A protein surface that mixes helix with loop asks two things of a binder: it must cover nonpolar side chains closely enough to displace water, and it must do so without leaving polar groups buried and unpaired. Here that surface belongs to a metalloregulator of the ArsR/SmtB transcription factor family from Actinomycetota, and the binder is a nanobody of 118 residues. All structures and binding changes are computed, not measured in the laboratory.

Target sequence: MPKDLNCCSPLSDQRLSKPNTEQLAVGFAALSDPIRLKVFNIIASSPTEEVCACNLVKPVGRSQPTVSHHLKVLREAGLITSTKRGTWVWYRINTDRLSELRDVLR

Starting nanobody: QVQLQESGGGLVQAGGSLRLSCAASGSVSNINFMGWYRQAPGKEREFVAAIFWDGSTQYADSVKGRFTISRDNAKNTVYLQMNSLKPEDTAVYYCAVKLRGNLLKRYWGQGTQVTVSS

Residues are numbered sequentially along each chain, without an antibody numbering scheme. Each step makes one or more swaps in the parent sequence, the best design up to that point.

## Step 1: L104F

Following L104F, predicted binding is essentially unaltered. In CDR3, Leu104 lies against the target's helical residues Thr95, Leu98 and Arg102. Phenylalanine keeps the latter two, while the neighbouring binder Leu103 loses target Ala44. The larger side chain appears to add nothing here and is not adopted.

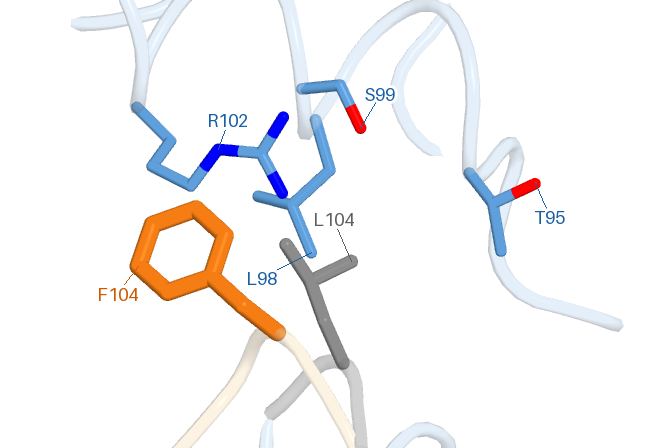
L104F near target Thr95, Leu98, Ser99 and Arg102, with the old side chain gray, the new one orange and target residues blue. In every panel, a dashed line is a polar contact in that particular model; only those that persist from model to model count as bonds in the text.

## Step 2: F33K

The F33K variant is expected to bind far more weakly than the parent sequence. Phe33, in CDR1, rests on Pro47 of the target loop; with lysine, the complex cannot be modelled reliably. Aromatic faces pair well with proline rings, and a flexible, charged chain is probably a poor substitute. Phe33 stays.

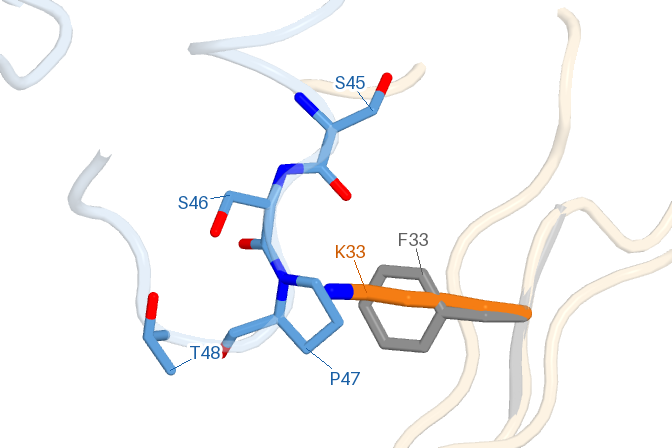
F33K superimposed on the parent's pose, beside target Ser45, Ser46, Pro47 and Thr48.

## Step 3: N32S

For N32S, the prediction is a neutral change. Asn32 in CDR1 forms a hydrogen bond with target Ser45, which the shorter serine only grazes. That bond thus seems to contribute little, and the parent sequence stands.

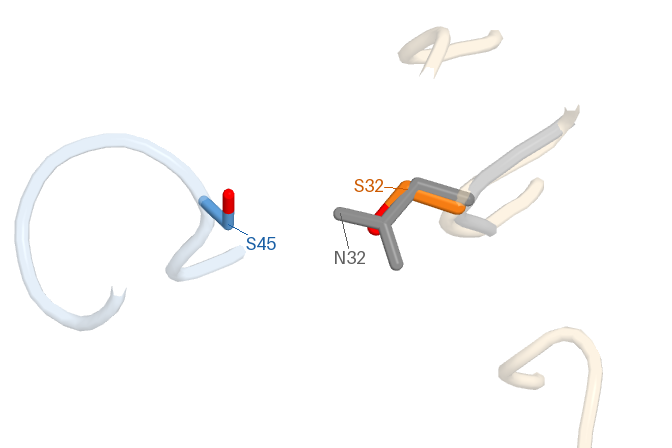
N32S beside target Ser45.

## Step 4: F33L+F52V

Following F33L+F52V, predicted binding is sharply reduced. Binder Phe33 and Phe52, the latter in CDR2, both meet target Pro47, and their smaller aliphatic replacements yield no dependable placement. Greasiness alone may be insufficient around this proline, although the two effects cannot be separated. Both swaps are discarded.

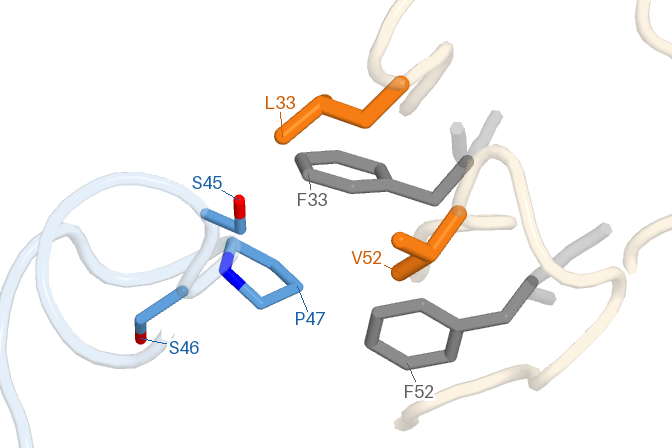
F33L+F52V near target Ser45, Ser46 and Pro47.

## Step 5: L103Q+R106K

The L103Q+R106K variant is predicted to bind on par with the parent sequence. Binder Leu103 touches target Phe40, Ala44 and Leu98; glutamine keeps Ala44 and hydrogen-bonds to Asn41. Also in CDR3, Arg106 bonds to the target backbone at Ser46 and Pro47 and leans on Glu49, whereas lysine forms a salt bridge with Glu49. Elsewhere, binder Gln58 reaches target Pro47, and binder Lys98 bonds to the backbone of target Ala44. Gains may offset losses, and neither swap is kept.

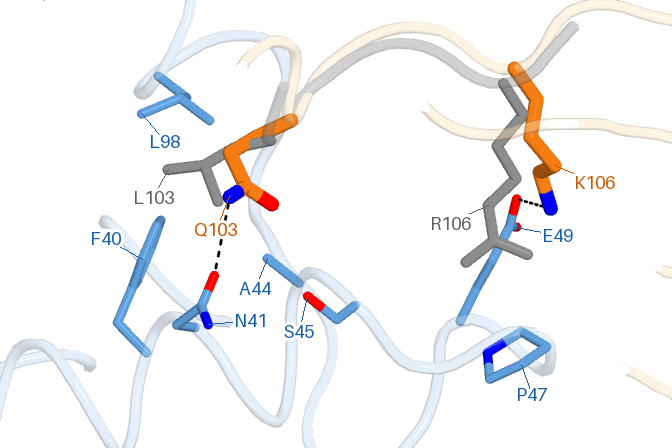
L103Q+R106K among target Phe40, Asn41, Ala44, Pro47, Glu49 and Leu98.

## Step 6: F33I

F33I amounts to a predicted setback. Isoleucine replaces the flat ring on target Pro47 with a branched chain, and the binder's position becomes uncertain. Since both residues are hydrophobic, shape probably matters here. Phe33 is retained.

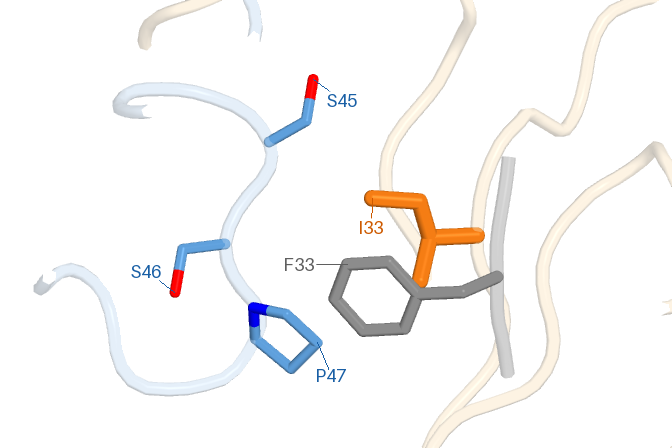
F33I beside target Ser45, Ser46 and Pro47.

## Step 7: L103V

Following L103V, modelled binding is about the same. Valine still meets target Ala44 and Leu98 but falls short of Phe40, while binder Gln58 gains contact with target Pro47. Leucine's contact with Phe40 may be minor, or its loss compensated. The parent sequence is unchanged.

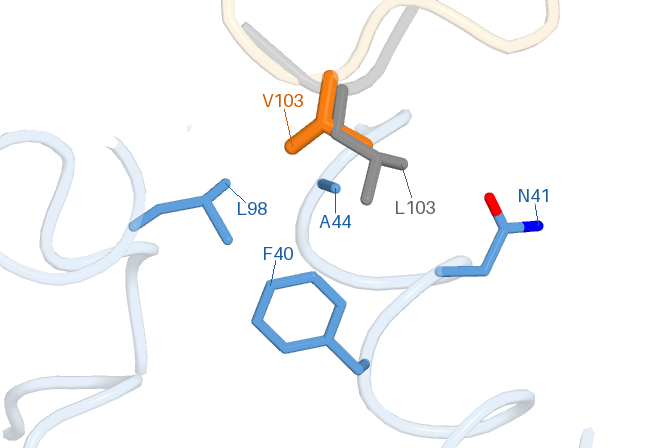
L103V near target Phe40, Asn41, Ala44 and Leu98.

## Step 8: L103W+L104F

The L103W+L104F variant is expected to bind more strongly and becomes the parent sequence. Trp103 preserves leucine's contacts with target Phe40, Ala44 and Leu98, extends to Leu37 and hydrogen-bonds to Asn41. Binder Phe104 adds target Ser99 to Thr95, Leu98 and Arg102. An indole offers a broad nonpolar face with an NH donor, which suits this mixed helical surface. Because L104F alone is neutral, tryptophan is the likelier source of the gain, though the swaps may cooperate.

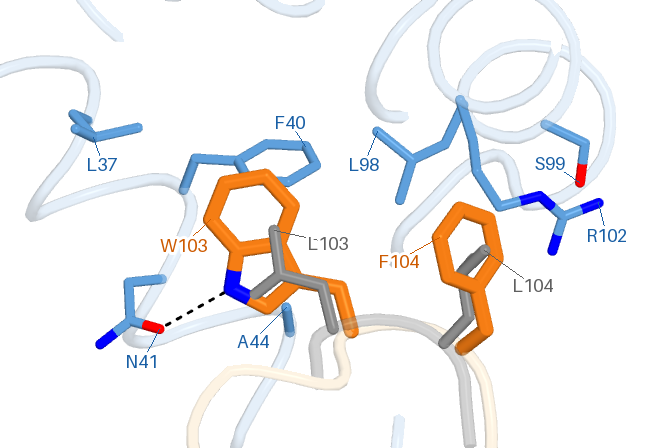
L103W+L104F against target Leu37, Phe40, Asn41, Ala44, Leu98, Ser99 and Arg102.

## Step 9: N32Y+F33I

For N32Y+F33I, the computed result is a setback. Tyr32 only brushes target Ser45, giving up asparagine's hydrogen bond, and Ile33 sits against Ser45 instead of Pro47. Binder Gln58 picks up contact with that proline. The decline is consistent with F33I alone, although tyrosine's share is unknown. Neither swap is carried forward.

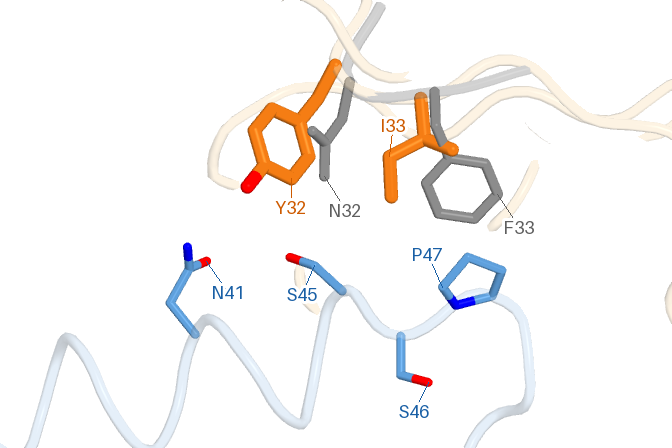
N32Y+F33I near target Asn41, Ser45, Ser46 and Pro47.

## Step 10: N32S+A50S

Following N32S+A50S, predicted binding is effectively unchanged. Ser32 again lacks the hydrogen bond to target Ser45. In CDR2, Ser50 meets target Pro47 as alanine does, suggesting that either small side chain fits. The parent sequence stands.

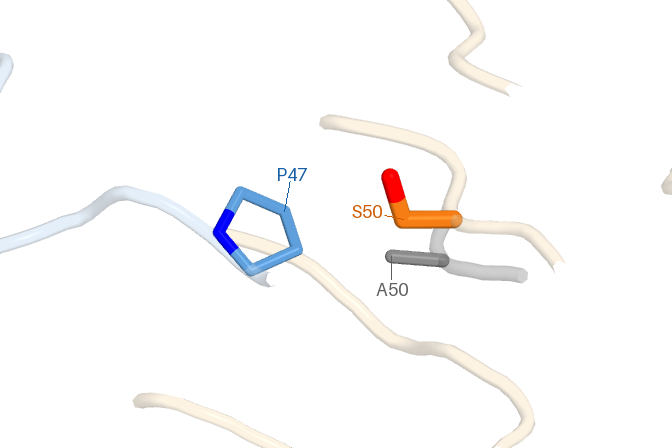
A50S beside target Pro47.

## Step 11: F33W

The F33W variant is predicted to bind more strongly than the parent sequence and replaces it. Tryptophan maintains the aromatic contact with target Pro47 and adds a hydrogen bond to the backbone of Ser45, while binder Asn32 loses its own bond to that residue. The advantage plausibly comes from one rigid side chain both covering the proline and pairing with the nearby backbone.

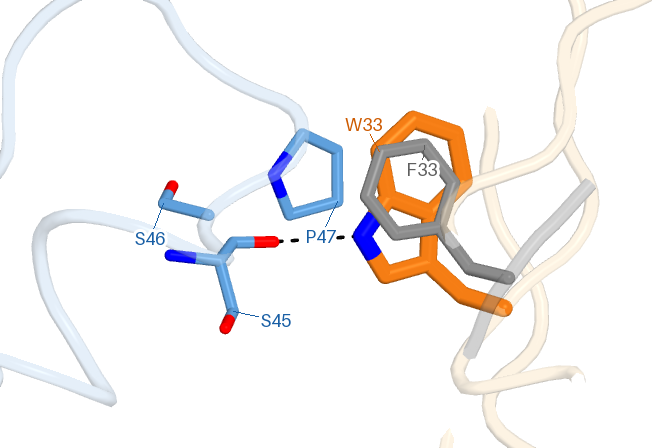
F33W against target Ser45, Ser46 and Pro47.

## Step 12: W103I

W103I represents a large predicted setback. Trp103 spans target Leu37, Phe40, Asn41, Ala44 and Leu98; isoleucine reaches only Phe40 and cannot supply the hydrogen bond to Asn41. A new salt bridge between binder Arg106 and target Glu49 apparently fails to compensate. Trp103 stays, and the result supports its inferred role in step 8.

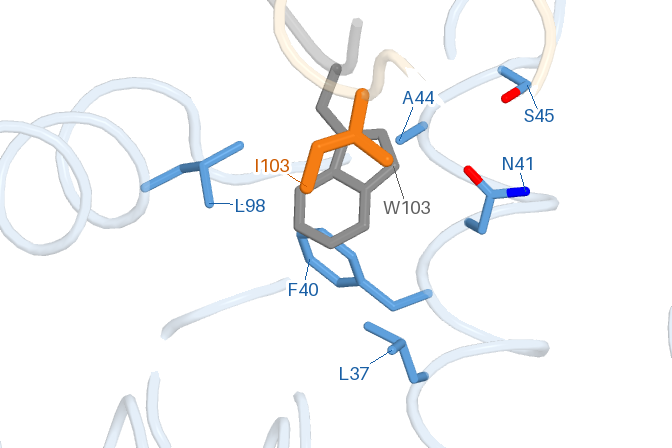
W103I among target Leu37, Phe40, Asn41, Ala44 and Leu98.

## Step 13: R106A

Following R106A, computed binding remains much the same. Alanine makes no lasting contact with the target, forfeiting arginine's packing against Pro47 and its backbone hydrogen bonds at Ser46 and Pro47. The contacts do not explain why this costs so little. The swap is not adopted.

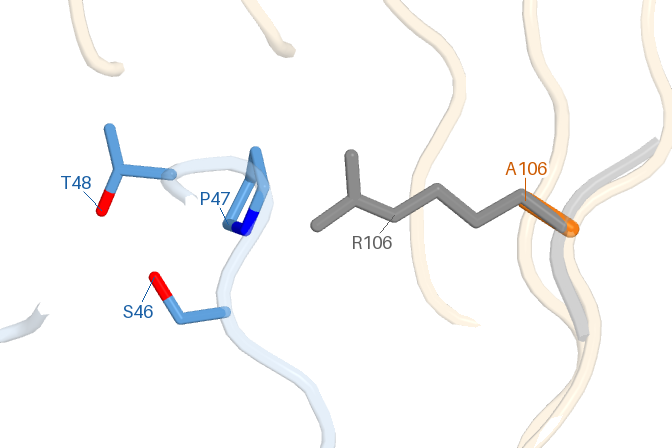
R106A near target Ser46, Pro47 and Thr48.

## Step 14: N32D

The N32D variant is expected to match the parent sequence in binding. Asparagine and aspartate alike only skim target Ser45. Binder Lys98 gains a hydrogen bond to that serine, and binder Arg106 leaves target Pro47 for the backbone of Ala44. Position 32 seems peripheral enough to accept a charge, and Asn32 remains.

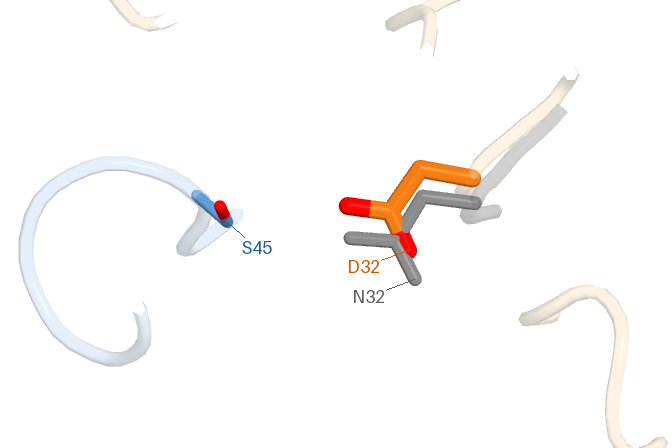
N32D beside target Ser45.

## Step 15: F52Y

For F52Y, the modelled change is neutral. Tyrosine presents the same kind of aromatic ring to target Pro47, and its hydroxyl finds no bonding partner on the target, which may explain the lack of benefit. Phe52 is retained.

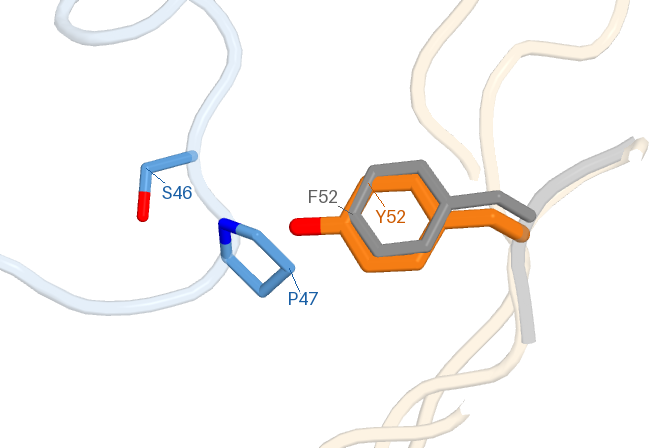
F52Y near target Ser46 and Pro47.

## Step 16: W33M

Following W33M, predicted binding is greatly reduced. Methionine holds no persistent contact, losing both the cover over target Pro47 and the backbone bond to Ser45. Binder Gln58 reaches the proline and binder Arg106 forms a salt bridge with target Glu49, seemingly to little avail. A flexible nonpolar chain probably cannot stand in for the ring, and Trp33 stays.

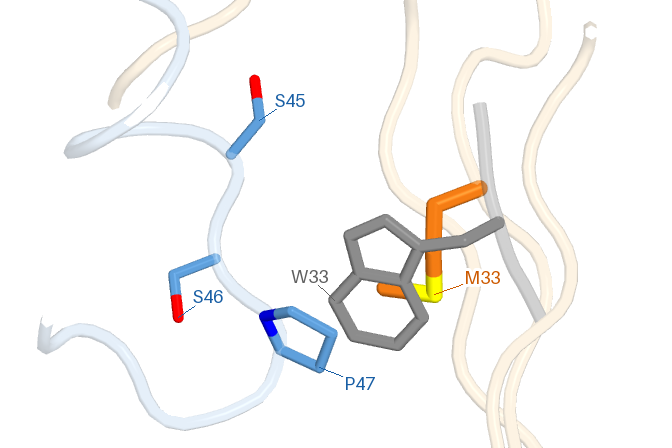
W33M beside target Ser45, Ser46 and Pro47.

## The resulting design

The best design carries F33W+L103W+L104F. It is predicted to bind far better than the starting nanobody, with moderate confidence in the modelled interface.

Final sequence: QVQLQESGGGLVQAGGSLRLSCAASGSVSNINWMGWYRQAPGKEREFVAAIFWDGSTQYADSVKGRFTISRDNAKNTVYLQMNSLKPEDTAVYYCAVKLRGNWFKRYWGQGTQVTVSS

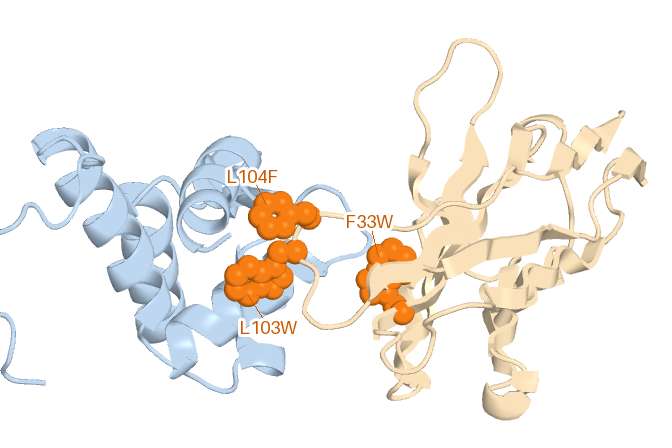
The whole final complex, with the target pale blue, the binder pale orange and the side chains from F33W+L103W+L104F as orange spheres.

The predictions favor a binder that brings aromatic side chains to both the loop and the helices. At the loop, binder Trp33, Phe47, Ala50 and Phe52 surround target Pro47, while framework Tyr37 bonds to its backbone. Position 33 does best with tryptophan, followed by phenylalanine. Position 52 accepts phenylalanine or tyrosine, and position 50 alanine or serine. Binder Tyr37 and Phe47 are never varied, so their importance is untested.

On the helices, the predictions favor tryptophan at binder position 103, where it covers a broad nonpolar patch and bonds to target Asn41. Binder Phe104 accompanies it against target Leu98, Ser99 and Arg102, with no demonstrated advantage over leucine by itself. Binder positions 32 and 106 appear tolerant, a reminder that a modelled hydrogen bond need not be an important one. The swaps to avoid are those that put lysine or a nonaromatic hydrophobic chain at position 33, remove the rings at 33 and 52 together, or shrink Trp103 to a branched aliphatic residue.